Substitutions in a minibinder against a tail fiber assembly protein

The target is a tail fiber assembly protein from Gammaproteobacteria.

Target sequence: MKMFKGVFASHTGEYFSKDLTEFYVDSVGAKHASRQNAADQVMSCHFNDVLVKDNDVWRVKNANDDYQDAYQAVDDARQAAYTARVRPLLEEAEIKAHLGESDEYARLMDLAVVERASIQAENPWPEVLPDEAEAVVSMDETP

Starting binder sequence: SPEERERNERAFERIYELMRNGDFAEARELLDLPPDTSEVDAVYALLMMTPEQESAAARRVEAMQ

Structure prediction before any mutation:
Amino acid sequence: MKMFKGVFASHTGEYFSKDLTEFYVDSVGAKHASRQNAADQVMSCHFNDVLVKDNDVWRVKNANDDYQDAYQAVDDARQAAYTARVRPLLEEAEIKAHLGESDEYARLMDLAVVERASIQAENPWPEVLPDEAEAVVSMDETP
Amino acid sequence: SPEERERNERAFERIYELMRNGDFAEARELLDLPPDTSEVDAVYALLMMTPEQESAAARRVEAMQ
Repeated sequence: MKMFKGVFASHTGEYFSKDLTEFYVDSVGAKHASRQNAADQVMSCHFNDVLVKDNDVWRVKNANDDYQDAYQAVDDARQAAYTARVRPLLEEAEIKAHLGESDEYARLMDLAVVERASIQAENPWPEVLPDEAEAVVSMDETP
Repeated sequence: SPEERERNERAFERIYELMRNGDFAEARELLDLPPDTSEVDAVYALLMMTPEQESAAARRVEAMQ
């Protein structure tokens, strides 16, 4: 493997620049040392900064973005688990209600609530302190 | 926040108790569901609430009390 100073992007993540460098950012968020298209955005960031597009403008991904991604991942996991583990109980409960089996209906309903609680315990919401979430991602160290 | 979670859990338990007691008309109102929503679909809606729906339901529960 050959290392090239400056704009070298390590696919292993071994090297990254600590200096802010001016980049031309293309329509898909790739960083270039020179303009590729007239519409490329010029911005200053670290080479290894992850960029997000916010209102058609690229910016550096921050701790709040990371929190929102984690939150969405938990919500997606919960929804998938509800569909797989809770919905069948409710569908069976509907059948029992239709058949007049009221004790079994109530049991299945209560079991669905217990299963929901288990899913929530398995997939807890990410913890965030609003003031410190952005600070965690920001590098606050400078010589 | 811990206060928001506790408020949302109280609202969930309140609405579930209404459903267990057969008060689906009130439960549908608290969940902002059409009045012709089936009882099973109302239970699905309760159990699968998004965080935004939980907050809205909690506000409605508090407004009715």

Every structure here, like every gain, loss or tie, is computed rather than measured.

1. What is the verdict on p.Val40Arg, p.Tyr44Arg and p.Leu46Tyr together? Prediction: detrimental, so the starting design remains the template, the best design so far. In the binder's third helix, Val40 rests against target Glu94, Tyr44 against target Arg87 and Leu90, and Leu46 grazes target Arg116. The mutant cannot be placed reliably, so its contacts are unknown, but an arginine at 44 may repel target Arg87.

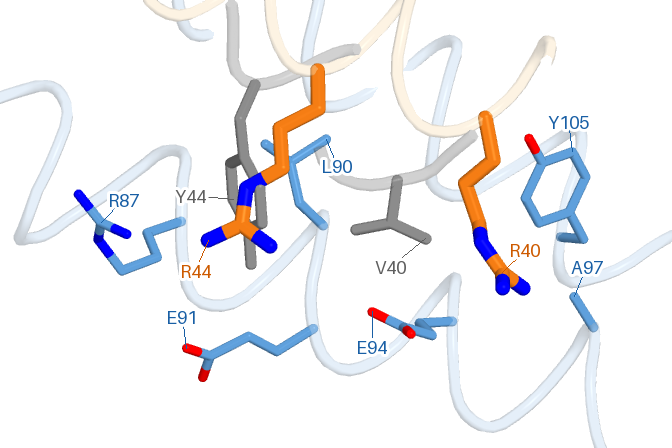
Substitutions p.Tyr44Arg and p.Val40Arg, with old side chains gray, new ones orange, and target residues including Arg87, Leu90 and Glu94 blue. In every panel, a dashed line is a polar contact in that particular model; the text follows the consensus of the predictions, so the two can differ.

2. Would binding be better or worse after p.Tyr16Gly, p.Met49Phe and p.Pro51Val? Prediction: worse, apparently. Binder Tyr16, in the first helix, lies on target Met109 and Val113 and hydrogen-bonds to target Asp110. Binder Pro51, in the fourth, meets target Tyr71 and Trp125, while the binder's loop residue Met49 has no stable partner. The mutant's position is uncertain, though losing the whole tyrosine side chain is a plausible cost.

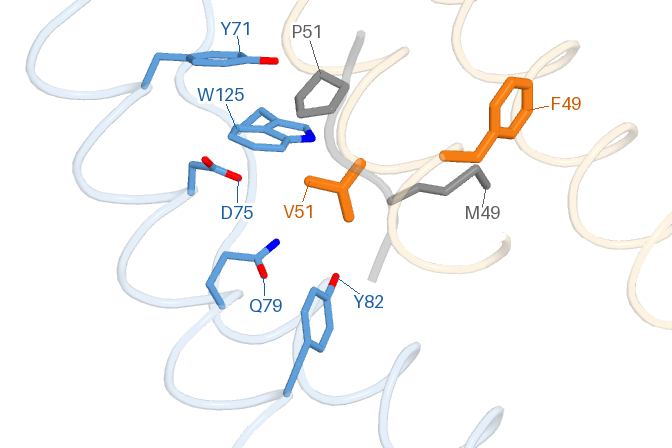
Substitutions p.Pro51Val and p.Met49Phe, overlaid on the template's pose, with target Tyr71, Tyr82 and Trp125.

3. How does the mutant with p.Arg20Thr and p.Met48Leu fare compared with the template? Prediction: it fares worse. Binder Arg20, in the first helix, forms a salt bridge with target Asp110, and binder Met48, in the third, leans on target Tyr82. No dependable complex emerges. Short, uncharged threonine cannot keep that bridge, although the branched leucine may share the blame.

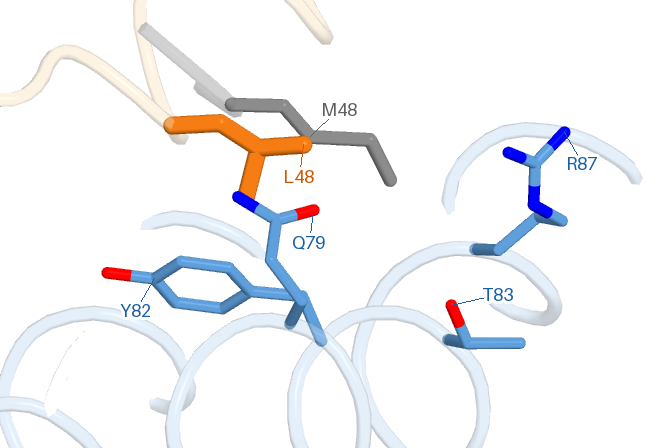
Substitution p.Met48Leu with target Gln79, Tyr82, Thr83 and Arg87.

4. Is it true that p.Phe12Lys, p.Val43Trp and p.Leu47Tyr would leave binding unaffected? Prediction: no, binding would drop. Phe12, in the binder's first helix, contacts target Val113 and Arg116. In its third helix, Val43 meets target Leu90 and Met109, and Leu47 meets target Leu90 and Arg116. With no trustworthy new arrangement, we can only infer that the rings crowd this patch or that lysine repels the arginine.

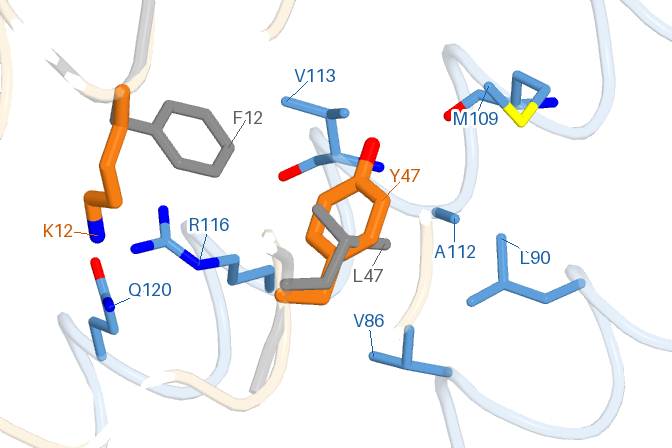
Substitutions p.Leu47Tyr and p.Phe12Lys, overlaid on the template's pose, with target Leu90, Val113 and Arg116.

5. Do p.Leu47Ser, p.Met49Asn and p.Glu54Thr improve binding? Prediction: no, they make it worse. In the template, target Arg116 is held by a hydrogen bond from the backbone of binder Leu47 and a salt bridge from Glu54 in the binder's fourth helix. Where the mutant sits is unclear. Threonine gives up the charge, and serine may be too small to cover target Leu90.

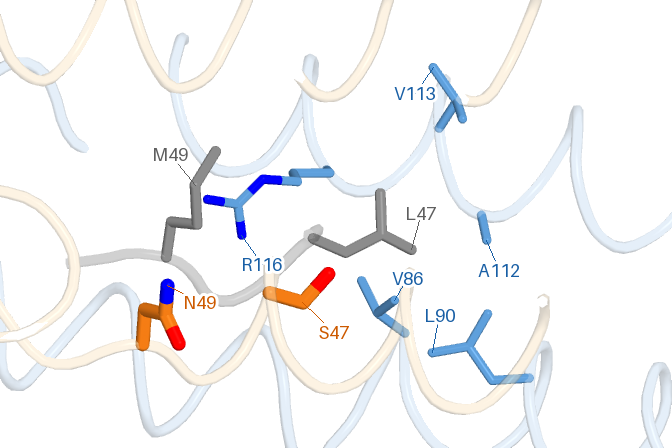
Substitutions p.Leu47Ser and p.Met49Asn with target Val86, Leu90 and Arg116.

6. How, do p.Tyr44Lys, p.Leu46Val and p.Leu47Glu change binding? Prediction: they erode it. Binder Tyr44 and Leu47 both cover target Leu90 in the template, whereas the mutant finds no convincing fit. Lysine would bring positive charge toward target Arg87, and glutamate would put a charge on largely nonpolar surface. Either could be costly.

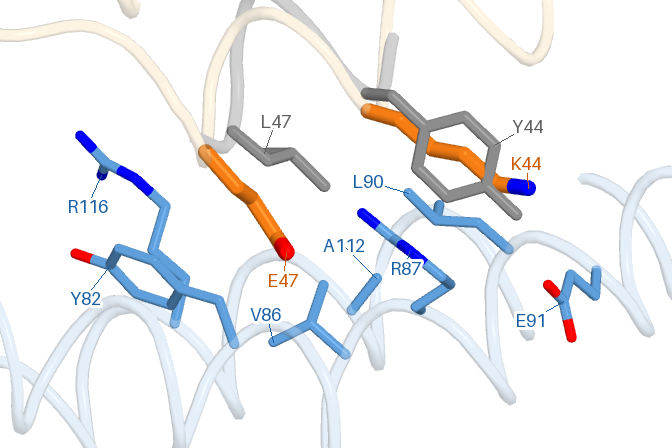
Substitutions p.Leu47Glu and p.Tyr44Lys, overlaid on the template's pose, with target Arg87, Leu90 and Arg116.

7. What is the verdict on p.Tyr16His with p.Arg20His? Prediction: detrimental. Both original binder residues engage target Asp110, tyrosine by a hydrogen bond and arginine by a salt bridge. The new contacts cannot be read with confidence. Histidine is shorter than either and mostly uncharged at neutral pH, so it probably serves that aspartate less well.

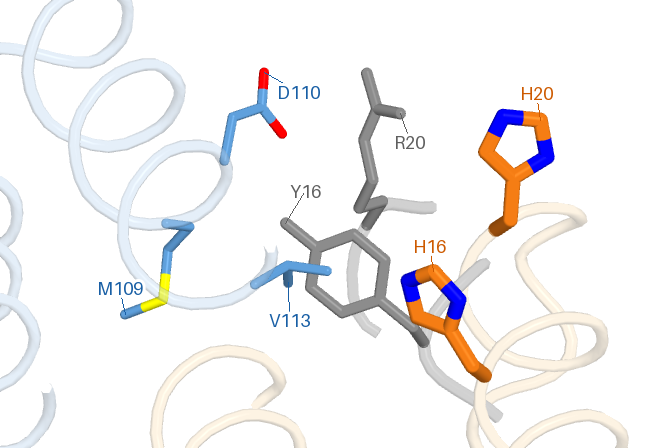
Substitutions p.Tyr16His and p.Arg20His with target Met109, Asp110 and Val113.

8. Would binding be better or worse after p.Phe12Trp, p.Tyr44Leu and p.Met49Pro? Prediction: worse. Leucine cannot make the hydrogen bond that binder Tyr44 offers to the backbone of target Arg87. Tryptophan may also fit poorly beside target Val113 and Arg116, and proline may strain the binder's loop. The modelled complex is too uncertain to separate these explanations.

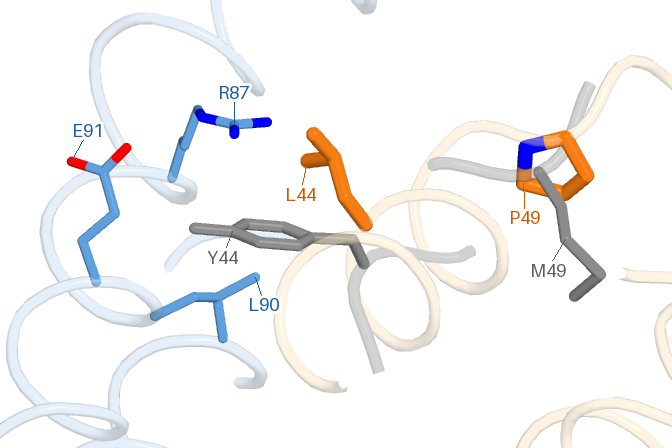
Substitutions p.Tyr44Leu and p.Met49Pro with target Arg87, Leu90 and Glu91.

9. How does the mutant with p.Phe12Leu and p.Phe24Tyr compare with the template? Prediction: it fares worse. Phe24, in the binder's second helix, only brushes target Tyr105, so suspicion falls more naturally on position 12. A flat ring may suit target Val113 and Arg116 better than leucine does, but the substitutions come together and the mutant has no reliable placement.

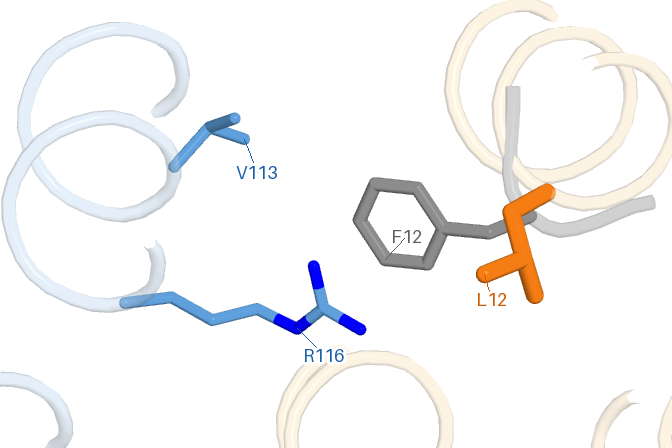
Substitution p.Phe12Leu with target Val113 and Arg116.

10. Is it true that p.Phe12His and p.Arg20Leu would leave binding unaffected? Prediction: no, it would fall. Histidine keeps a ring where the binder meets target Val113 and Arg116, but a smaller, more polar one, and leucine cannot pair with target Asp110. Either might loosen the first helix's hold, though the mutant's contacts remain unresolved.

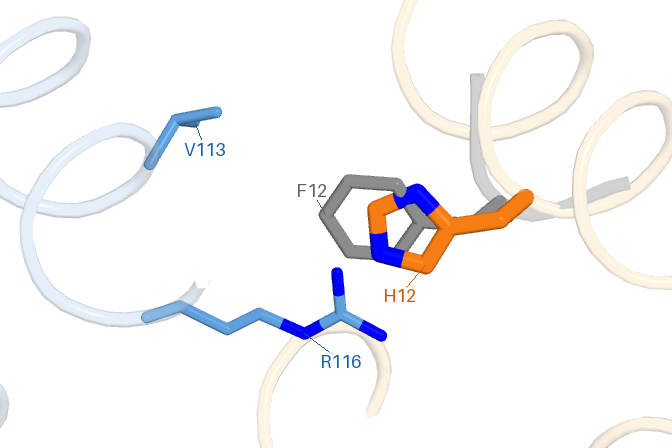
Substitution p.Phe12His with target Val113 and Arg116.

11. Do p.Phe12Ile, p.Leu47Asp and p.Glu54Gln improve binding? Prediction: no, they weaken it. Each of the original binder residues touches target Arg116, so its surroundings change all at once, and no credible pose results. Aspartate might seem a good partner for arginine, but position 47 also faces target Leu90, where burying a charge is probably expensive.

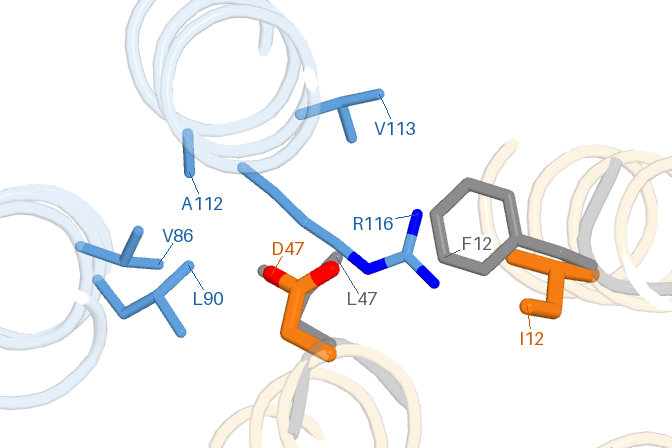
Substitutions p.Leu47Asp and p.Phe12Ile, overlaid on the template's pose, with target Leu90, Val113 and Arg116.

12. How do p.Val43Ile, p.Leu47Ala and p.Glu54Ala change binding? Prediction: they erode it. Isoleucine adds bulk where binder Val43 meets target Leu90 and Met109, while the alanines strip away side chains that reach target Arg116. The mutant's orientation is in doubt, but a gap left at position 47 is one reasonable explanation.

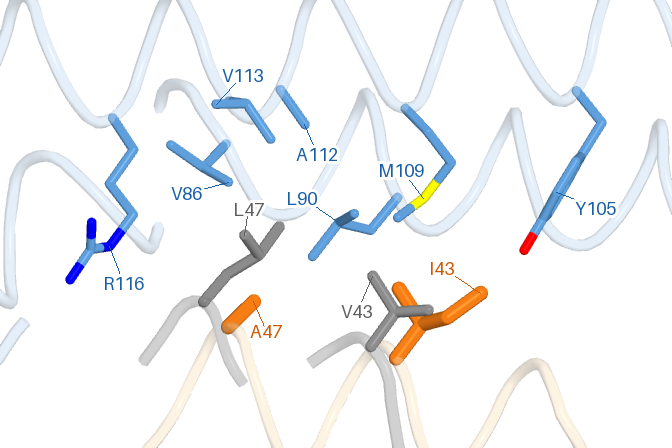
Substitutions p.Leu47Ala and p.Val43Ile with target Leu90, Met109 and Arg116.

13. What is the verdict on p.Arg20Gln, p.Leu46Tyr and p.Met49Arg? Prediction: detrimental. Binder Leu46 and Met49 contribute little direct contact, leaving the salt bridge from binder Arg20 to target Asp110 as the obvious casualty. Glutamine can hydrogen-bond but has no charge. That suggests charge matters here, although there is no firm mutant complex to confirm it.

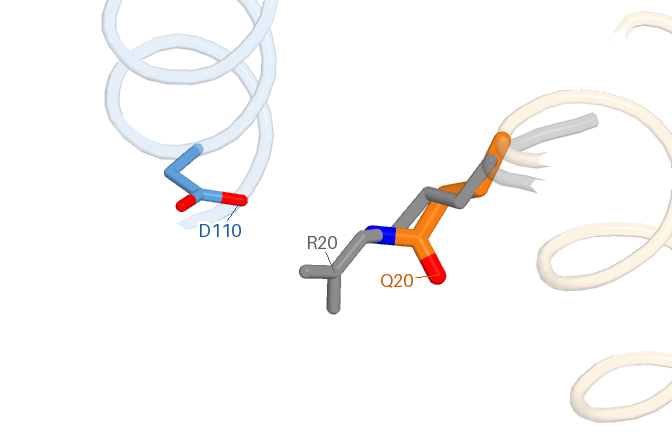
Substitution p.Arg20Gln with target Asp110.

14. Would binding be better or worse after p.Phe12Tyr and p.Leu47Asn? Prediction: worse, apparently, and the starting design is still the template. Tyrosine adds a hydroxyl to the ring beside target Val113 and Arg116, and asparagine puts a short amide where leucine covers target Leu90. Either polar group might shed water without finding a partner, but the mutant cannot be positioned well enough to tell.

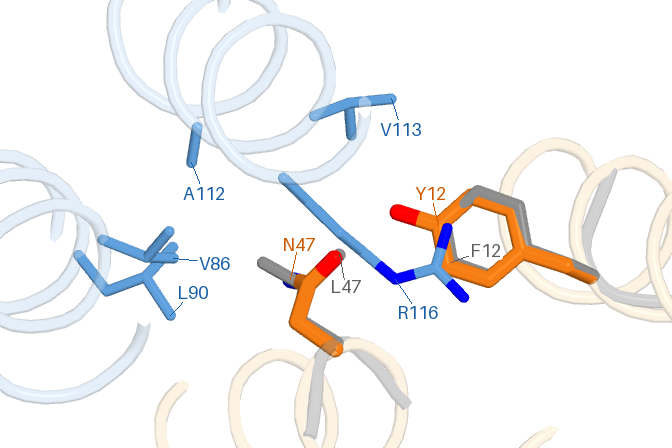
Substitutions p.Leu47Asn and p.Phe12Tyr, overlaid on the template's pose, with target Leu90, Val113 and Arg116.

15. How does the mutant with p.Val40Leu, p.Val43Thr and p.Met48Arg fare compared with the template? Prediction: it fares far better, and becomes the template with all three substitutions. Where binder Val40 reaches only target Glu94, Leu40 also lies against target Arg87, Leu90 and Glu91. Binder Arg48 keeps methionine's contact with target Tyr82 and adds hydrogen bonds to target Gln79 through both backbone and side chain. Binder Thr43 stays on target Leu90 but lacks valine's contact with target Met109. Elsewhere, binder Tyr44 and Leu47 gain target Val86, while binder Phe12 loses target Val113 and binder Tyr16 loses its hydrogen bonds to the target backbone. A broader grip by the third helix plausibly outweighs those losses, though no single substitution can take the credit.

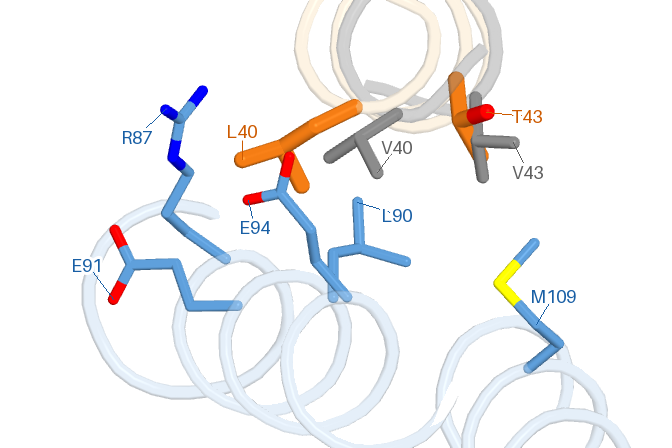
Substitutions p.Val40Leu and p.Val43Thr with target Arg87, Leu90, Glu91, Glu94 and Met109.

16. Is it true that p.Glu4Asp, p.Phe12Tyr and p.Leu47Asp would leave binding unaffected? Prediction: no, it would drop sharply. Binder Glu4, in the first helix, hardly reaches target Pro143, and binder Phe12 rests on target Arg116. Binder Leu47, however, nestles among target Val86, Leu90 and Arg116. The mutant has no dependable pose, but a short, charged side chain in that mostly greasy site is the likeliest problem.

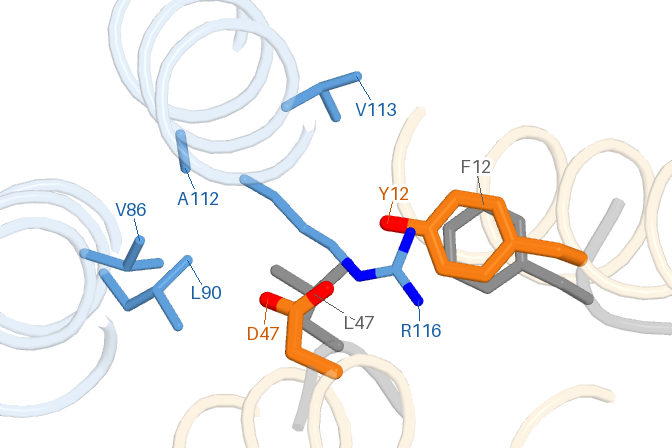
Substitutions p.Leu47Asp and p.Phe12Tyr with target Val86, Leu90 and Arg116.

17. Do p.Tyr16Gly and p.Leu40Tyr improve binding? Prediction: no, they make it worse, and the template stands. Binder Gly16 loses tyrosine's contact with target Val113 and finds no steady replacement. Binder Tyr40 keeps target Leu90, Glu91 and Glu94 but misses target Arg87. The salt bridge from binder Asp41 to that arginine also goes, as does the contact of binder Tyr44 with target Val86. Both helices seem to lose some purchase.

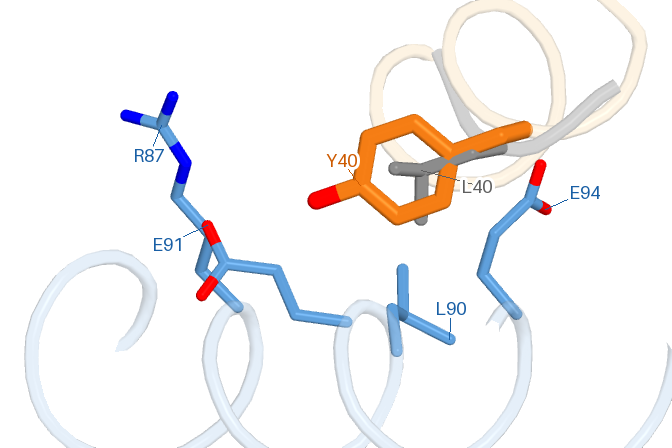
Substitution p.Leu40Tyr with target Arg87, Leu90, Glu91 and Glu94.

18. How do p.Met19Ile and p.Tyr44Asp change binding? Prediction: they boost it, and both enter the template. Binder Tyr44 spreads over target Tyr82, Val86, Arg87 and Leu90 and hydrogen-bonds to target Thr83. Its replacement, Asp44, concentrates on target Arg87, lying against it and forming a salt bridge. In the first helix, binder Ile19 skims target Tyr105 and Met109, where methionine has no lasting contact, and binder Arg20 now settles against target Tyr105, Ala106 and Met109. Charge pairing would fit the earlier losses with arginine, lysine and leucine at 44, but the closer first helix may contribute too.

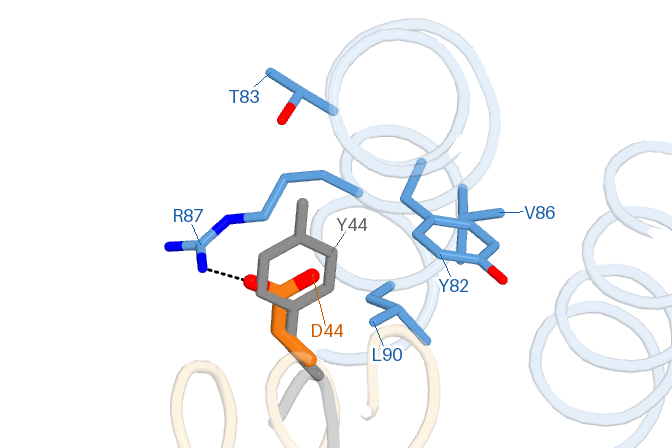
Substitution p.Tyr44Asp with target Tyr82, Thr83, Val86, Arg87 and Leu90.

19. What is the verdict on p.Asp41Ala, p.Leu47Gln and p.Glu54Gly? Prediction: roughly neutral, so the template is kept. Binder Ala41 and Gly54 give up the salt bridges to target Arg87 and Arg116, respectively. Binder Gln47 preserves leucine's contacts with target Val86, Leu90, Ala112 and Arg116, including the backbone hydrogen bond, perhaps because it is uncharged, flexible and similar in size. Binder Tyr16 regains hydrogen bonds to the backbone of target Met109 and Asp110. Either the lost bridges matter little or the other changes compensate.

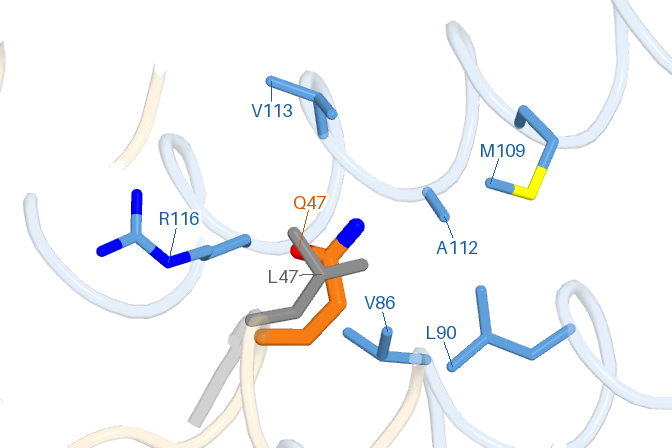
Substitution p.Leu47Gln with target Val86, Leu90, Ala112 and Arg116.

The best design overall is mutant 18, which is predicted to bind far better than the start. It carries p.Met19Ile, p.Val40Leu, p.Val43Thr, p.Tyr44Asp and p.Met48Arg.

Final binder sequence: SPEERERNERAFERIYELIRNGDFAEARELLDLPPDTSELDATDALLRMTPEQESAAARRVEAMQ

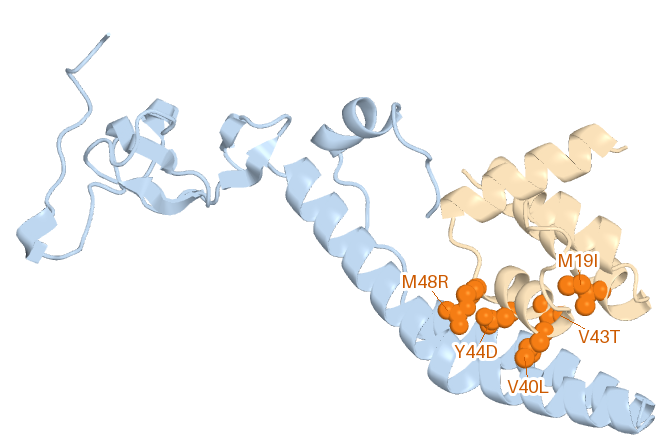
The whole final complex, with the target pale blue, the binder pale orange and side chains that differ from the start as orange spheres.

What, then, does this target want from a binder? The final interface is modelled with confidence, but every mutant combines substitutions, so preferences at single positions are inferences. Along the binder's third helix, the predictions favor modestly sized, uncharged side chains around target Leu90: leucine at 40, threonine at 43 and leucine at 47, where glutamine also appears tolerable. Beside them they favor aspartate at 44, paired with target Arg87, and arginine at 48, which lies on target Tyr82 and hydrogen-bonds to target Gln79 and Thr83.

In the binder's first helix, the predictions favor keeping Phe12 against target Arg116, with Tyr16 and Arg20 engaging target Asp110 and the nonpolar surface around target Met109. Binder Pro51 completes the interface on target Tyr71 and Trp125, while the salt bridges from binder Asp41 and Glu54 look more negotiable.

The predictions lean against positive charge at binder position 44, arginine or tyrosine at 40, and acidic, short or aromatic side chains at 47. Every mutant that replaces binder Phe12, Tyr16 or Arg20 is also predicted to bind less well than its template.